Side-chain replacements in a minibinder against a DUF4176 protein

A phenylalanine projecting from a helix was the landmark of the binding site on this target, a DUF4176 domain-containing protein from Erysipelotrichales. The site also included an open strand edge and several arginines.

Target sequence: MKKEALRNILPIGSVVTLQKGRKKLMIIGRIQEDQYTNTLYEYAAVLYPEGVLNASELYMFQGEDIDRIYHVGLQEEEEFAFRSFMEQKLQDMNLLE

Starting minibinder, 64 residues: GVKVEVYQMDENVTLTLRFDEGNIYTTVEIKEDDERRYLVKVISSEEELEEVFKEVEELIEELR

Modelled complex:
């Protein structure tokens, strides 16, 4: 994962569309590993406004896949502290470039 | 905490700056009809901030 991508990561609650789709998605998770492919994804999302309809229906994607941002979630001291924590954790695991 | 500055750059374009731990978290809100669009960028210096203001001004000209 690139260091710049982590610094610019969108907070949970953000609503986006992807370049390959038209349906709005709400980000509910970040920095998630797909256990079947071992791919590290920057984002996990659910359908907006439906939310979680089925626990197995998470949409995983990278920041470069995002086309448009319709809402930016809450950004305050706890969010920024989490980004710093994740940066350190990814660095310790040699997963940050 | 987090220091916040809000700039109304145009009738439909707002720039919000959030300062935390030497970082400046910039958010541009663009109001288009009944919808909103956002651009986000993190910078780490006041020099880069001047560049952000210039980019927003260019964006406003493109929207007209």
């Amino acid at each position: 994962m690139k260091k710049e991508a982590l610094r610019n990561i969108l907070p949970i609650g953000s609503v986006v569309t992807l370049q390959k789709g038209r349906k709005k998605l709400m980000i509910i998770g970040r920095i998630q590993e797909d256990q079947y492919t071992n791919t590290l994804y920057e984002y996990a999302a659910v359908l907006y406004p439906e939310g979680v309809l089925n626990a197995s229906e998470l949409y995983m994607f990278q920041g470069e896949d995002i086309d448009r941002i319709y809402h930016v979630g809450l950004q305050e001291e706890e969010e920024f502290a989490f980004r710093s924590f994740m940066e350190q954790k990814l660095q310790d695991m040699n997963l940050l470039e | 905490g987090v220091k916040v500055e809000v700039y109304q750059m145009d009738e439909n374009v707002t720039l919000t700056l959030r300062f935390d731990e030497g970082n400046i978290y910039t958010t541009v809100e663009i109001k288009e009809d009944d919808e909103r669009r956002y651009l986000v960028k993190v910078i780490s210096s006041e020099e880069e901030l001047e560049e952000v203001f210039k980019e927003v001004e260019e964006l406003i000209e493109e929207l007209r």

All structures and outcomes here were computed rather than measured, and real binding may differ.

In the starting model, binder Val2, Arg18, Asp20 and Tyr25 surrounded that phenylalanine, target Phe80. The binder's fourth strand paired with target Ile69, while binder Glu32 and Glu35 formed salt bridges with target Arg68. Each candidate was made from the current lead, initially this design, and compared with it.

D20E with E32Q: a large predicted regression from the current lead. Binder Asp20 had rested against target Phe80, and Glu32 had paired with target Arg68 from a loop. The candidate could not be placed reliably on the target, so neither mild replacement could be singled out as the cause.

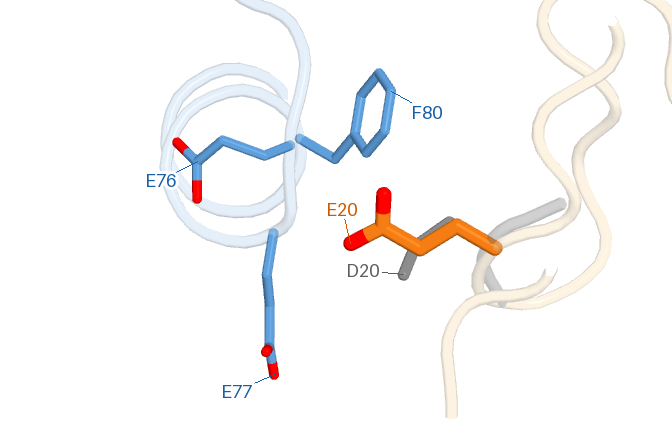
D20E laid onto the earlier pose near target Glu76, Glu77 and Phe80, with the old side chain gray, the new one orange and target residues blue. In every panel, a dashed line is a polar contact in that particular model; the text counts only contacts that most of the models share.

When I43Q was applied, predicted binding fell sharply. Ile43, on the binder's fourth strand, had only grazed target Arg7, so its contacts did not explain why no dependable complex emerged.

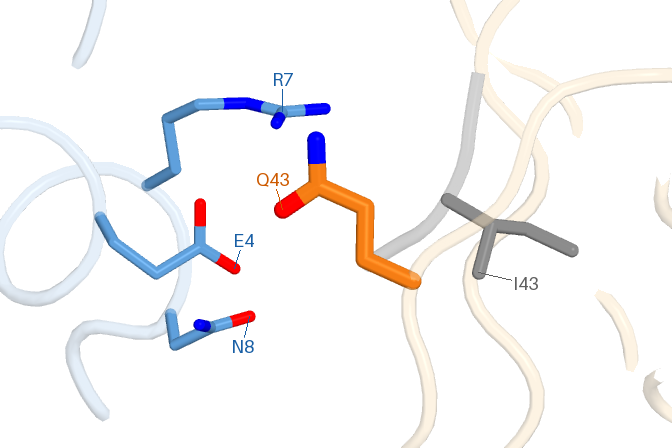
I43Q laid onto the earlier pose near target Glu4, Arg7 and Asn8.

With Y25E, the binder was predicted to bind far less tightly. Tyr25, on its third strand, had leaned on target Phe80, and the candidate had no convincing bound position. A charged carboxylate was probably a poor partner for that aromatic ring.

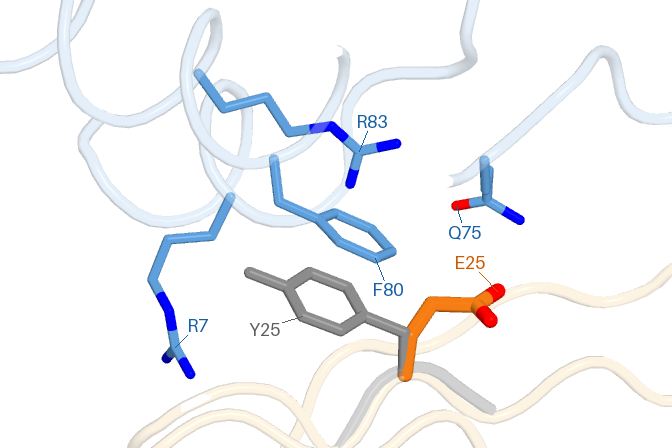
Y25E laid onto the earlier pose near target Arg7, Gln75, Phe80 and Arg83.

V42Q: a steep predicted decline. Binder Val42 had lain against target Arg7 and made a backbone hydrogen bond to Asn8. Glutamine left the placement uncertain, perhaps because this part of the fourth strand suited a compact, strand-favoring residue.

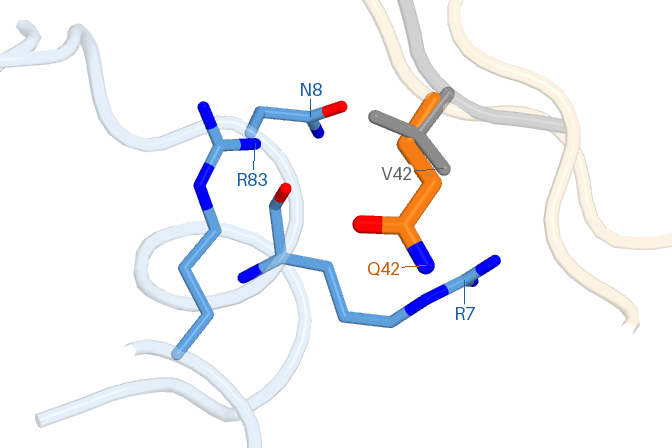
V42Q laid onto the earlier pose near target Arg7, Asn8 and Arg83.

When E35W was introduced, computed binding dropped a long way. The binder loop gave up an acid that had paired with target Arg68, and no reliable complex resulted. A bulky, neutral ring may have fitted this basic patch poorly.

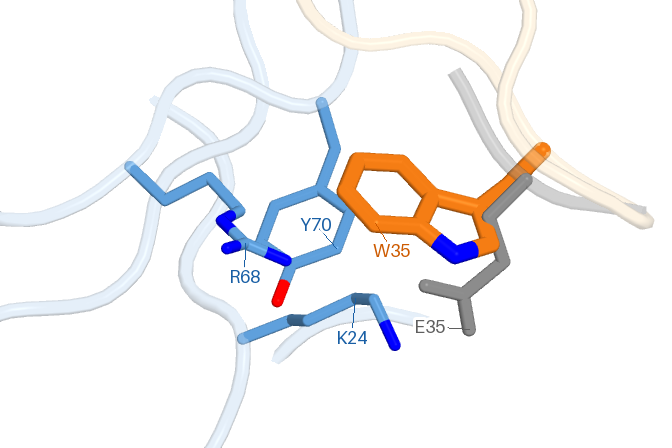
E35W beside target Lys24, Arg68 and Tyr70.

With Y38F, the modelled binder held about as tightly. Either ring on the fourth strand lay along target Ile69, Tyr70, His71 and Val72, with the main-chain hydrogen bond to Ile69 intact. Binder Arg36 also gained a backbone hydrogen bond to target Arg68. The hydroxyl seemed dispensable, but the starting design remained the lead.

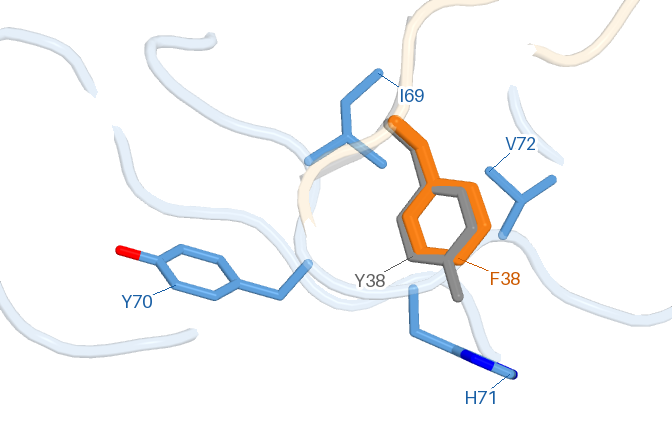
Y38F beside target Ile69, Tyr70, His71 and Val72.

R36P: a large predicted improvement, and the new lead. Arg36, in a binder loop, had merely brushed target residues 68 to 70, whereas Pro36 made a backbone hydrogen bond to Arg68. Binder Glu35 exchanged its salt bridge with that arginine for a backbone hydrogen bond, and binder Thr27 gained a hydrogen bond to target Gln75. Proline restricts the backbone and may have held the loop in a suitable shape. Removing a positive charge near Arg68 could also have helped.

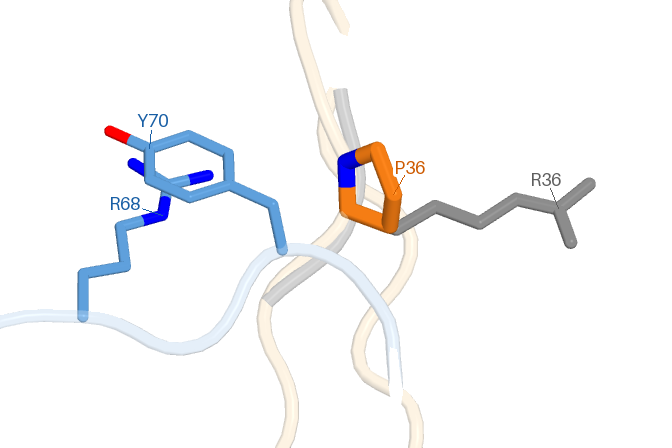
R36P beside target Arg68 and Tyr70.

When R18E was applied, predicted binding went down. On the binder's second strand, Arg18 had covered target Gln75 and Phe80 and hydrogen-bonded to the Gln75 backbone. Glutamate still touched Phe80 and bonded to Gln75, but its packing against Gln75 was gone, as was the bond from binder Thr27. Those losses plausibly explained the decline.

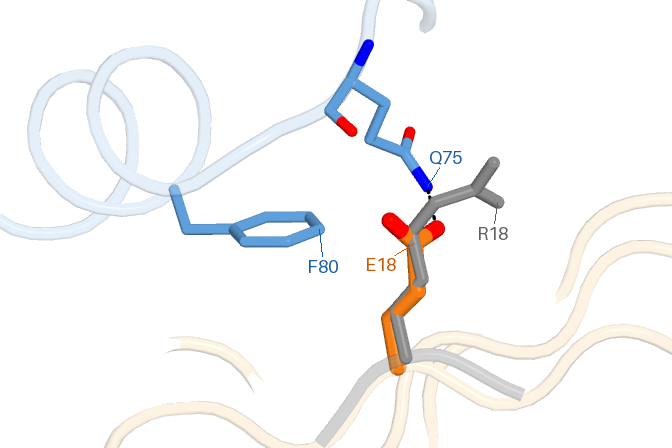
R18E beside target Gln75 and Phe80.

With G1H, the binder was expected to bind about as tightly. Glycine and histidine alike scarcely reached target Glu77 from the binder's tip, and the lead stayed as it was.

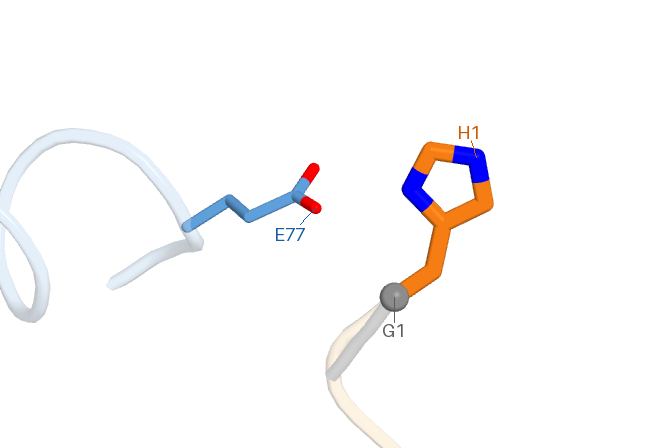
G1H beside target Glu77.

Y38E: a severe predicted regression. Binder Tyr38 had spanned target Ile69 to Val72, and glutamate gave no trustworthy arrangement. Since phenylalanine had been tolerated, the ring's broad nonpolar surface was probably what mattered.

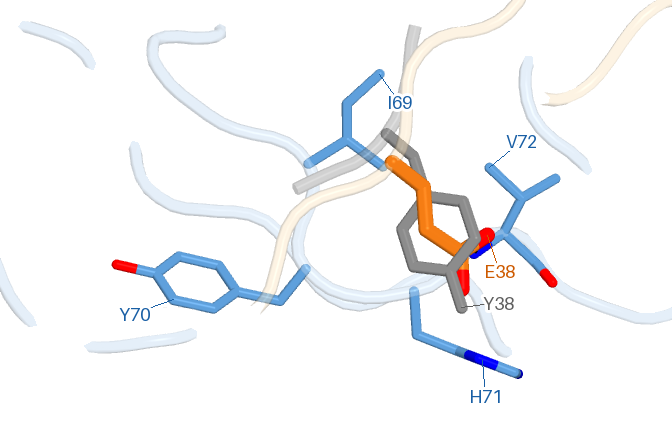
Y38E beside target Ile69, Tyr70, His71 and Val72.

When Y25F and E35D were applied together, computed binding weakened. Binder Phe25 still met target Phe80. Like Glu35 in the current lead, Asp35 formed a salt bridge with target Lys24, made a backbone hydrogen bond to Arg68 and rested on Tyr70. These unchanged contacts left the decline unexplained.

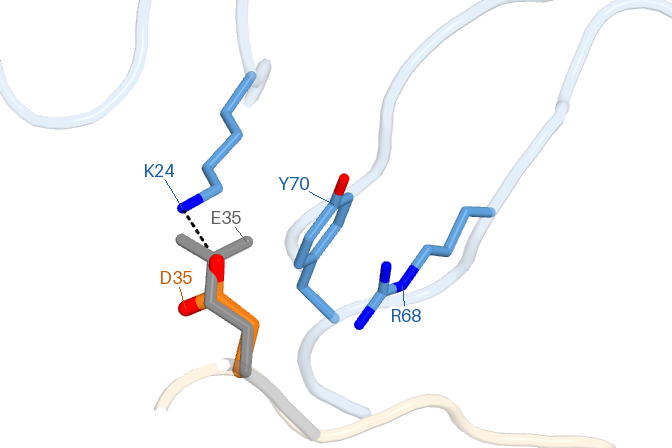
E35D beside target Lys24, Arg68 and Tyr70.

With D20Y and S44D, the binder was predicted to bind more tightly, and both replacements were carried forward. Tyr20 on the second strand covered target Glu77 as well as Phe80. In a binder loop, Asp44 formed a salt bridge with target Arg7, which serine had hardly reached. Broader packing, one less acid near Glu77 and the new charge pair were all plausible contributors, but the two replacements were not tested separately.

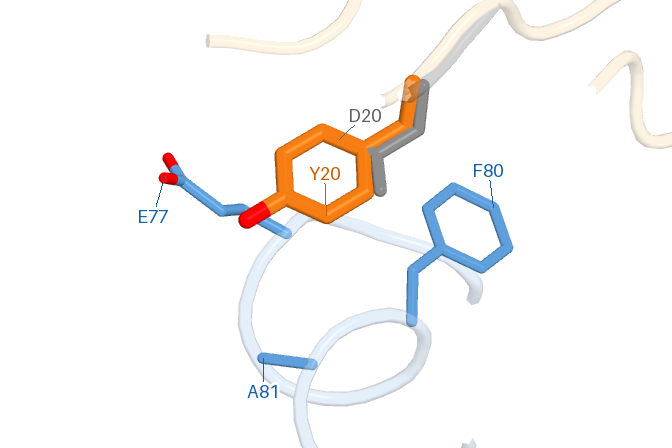
D20Y beside target Glu77, Phe80 and Ala81.

E32P: a predicted regression from the current lead. Binder Glu32 had paired with target Arg68, while proline made no lasting contact. The cost could have come from the lost salt bridge, from constraining the loop at this point, or from both.

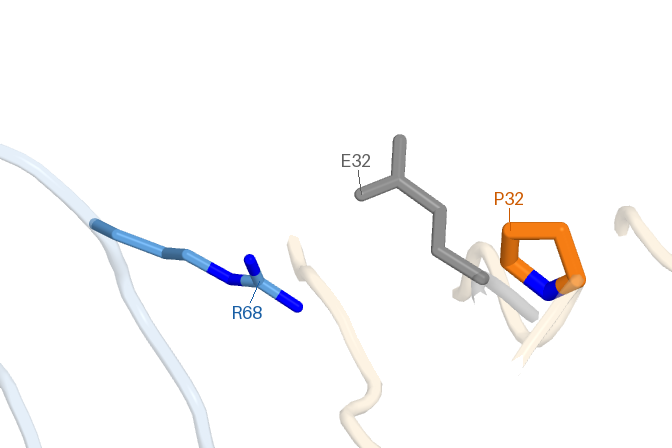
E32P beside target Arg68.

When G1A was applied, predicted binding stayed flat. Alanine, like glycine, only skimmed target Glu77, again suggesting that the binder's first residue contributed little. Glycine was retained.

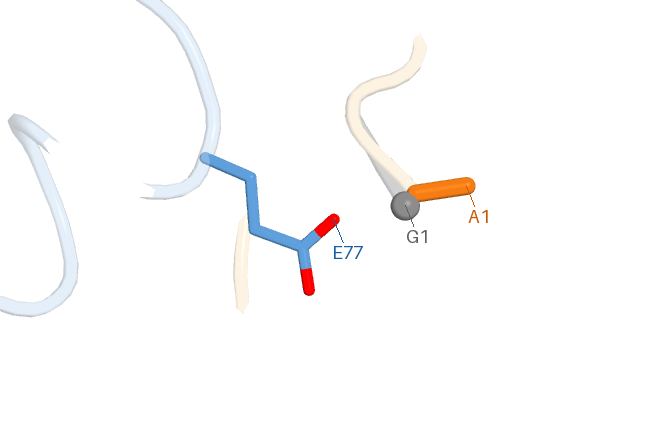
G1A beside target Glu77.

With E32K and R37A, the modelled binder held about as tightly, and neither was kept. Lys32 lost the salt bridge to target Arg68, Ala37 still touched that arginine, and binder Arg18 regained a hydrogen bond to the target Gln75 backbone. Removing the positive charge at binder position 37 may have offset the lost pairing, or that pairing may have mattered little.

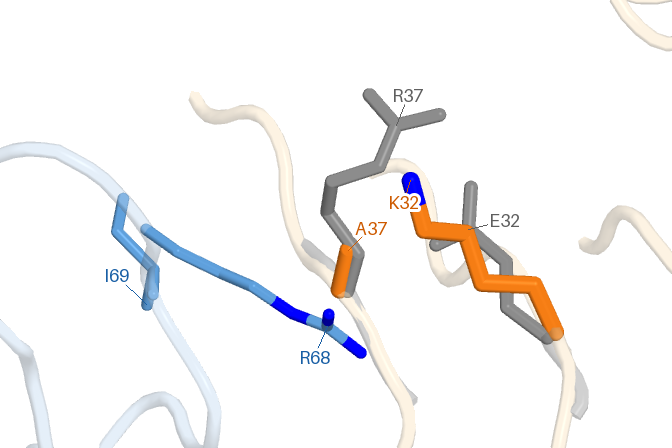
R37A and E32K beside target Arg68 and Ile69.

V40Y: a predicted improvement, which became the current lead. Val40 on the binder's fourth strand had touched target Leu10 and Val72. Tyrosine kept both contacts, extended to target Asn8 and Gln75, and hydrogen-bonded to Gln75 and Arg83. A ring tipped with a hydroxyl seemed well matched to a nonpolar patch bordered by polar groups.

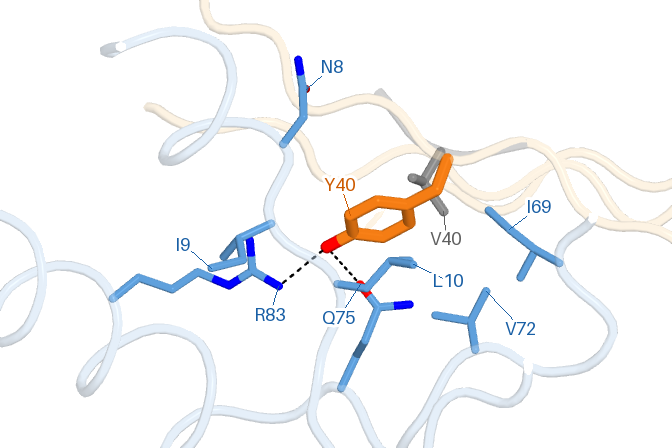
V40Y among target Asn8, Leu10, Val72, Gln75 and Arg83.

When Y25F was applied alone, computed binding held level, and tyrosine stayed. Both rings lay against target Phe80 and Arg83, so the hydroxyl appeared unnecessary. This pointed to E35D as the likelier cause of the earlier paired decline, although the lead had changed in between.

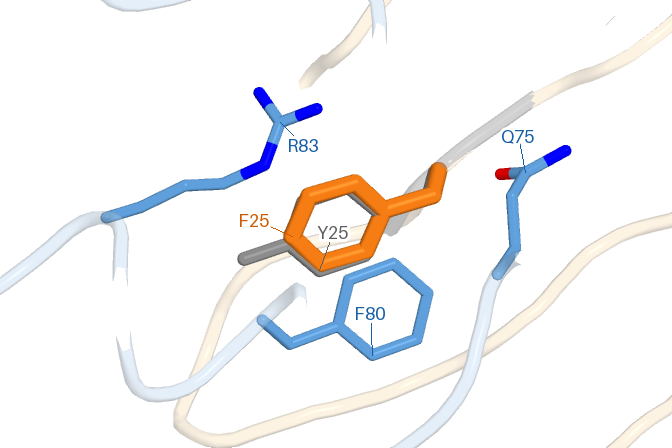
Y25F beside target Gln75, Phe80 and Arg83.

With V42W, the binder was predicted to bind less tightly. Binder Val42 had packed against target Arg7 and made backbone hydrogen bonds to Arg7 and Asn8. Tryptophan reached further, to target Leu6 and Arg83, but lost the bond to Asn8. As with glutamine, a larger side chain may have disturbed the strand's close fit.

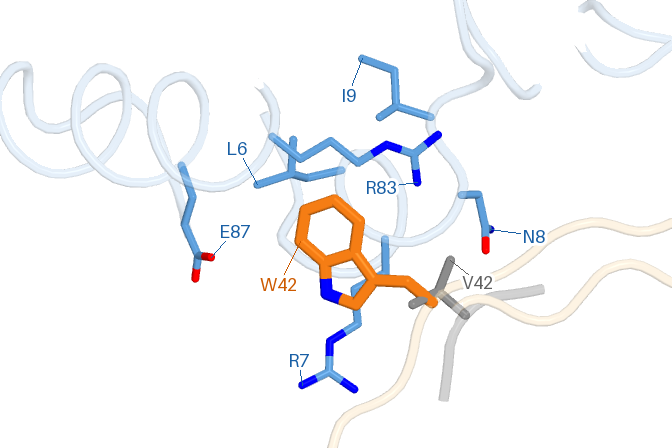
V42W beside target Leu6, Arg7, Asn8 and Arg83.

The best design overall carried D20Y, R36P, V40Y and S44D. It ranked far above the start in predicted binding, and its interface was modelled with confidence.

Final sequence: GVKVEVYQMDENVTLTLRFYEGNIYTTVEIKEDDEPRYLYKVIDSEEELEEVFKEVEELIEELR

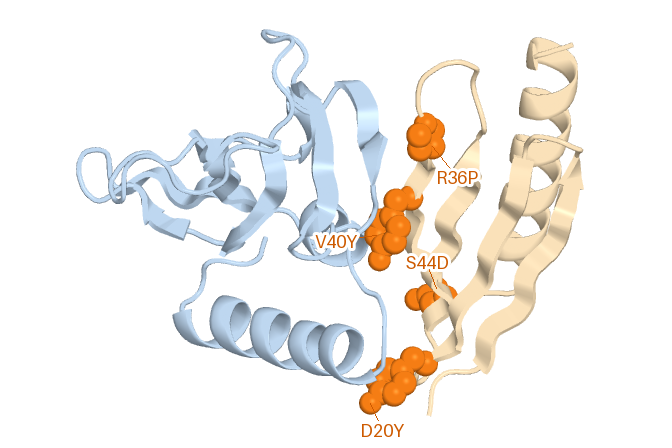
The whole final complex, with the target pale blue, the binder pale orange and side chains that differ from the start as orange spheres.

The predictions favored a binder whose fourth strand carried an aromatic ring at position 38 over target Ile69 to Val72, a tyrosine at 40 reaching target Gln75 and Arg83, and a compact valine at 42. In the preceding loop they favored proline at 36 and glutamate at 35, facing target Arg68 and Lys24. Around target Phe80, they preferred arginine at binder position 18 and either tyrosine or phenylalanine at 25. Binder Tyr20 and Asp44 were favored as a pair, with the acid meeting target Arg7.

The predictions argued against glutamate at binder positions 18, 25 and 38, tryptophan at 35, proline at 32 and larger residues at 42. They also disfavored D20E combined with E32Q, and glutamine at 43, where little target contact was no guarantee that a residue could be replaced freely.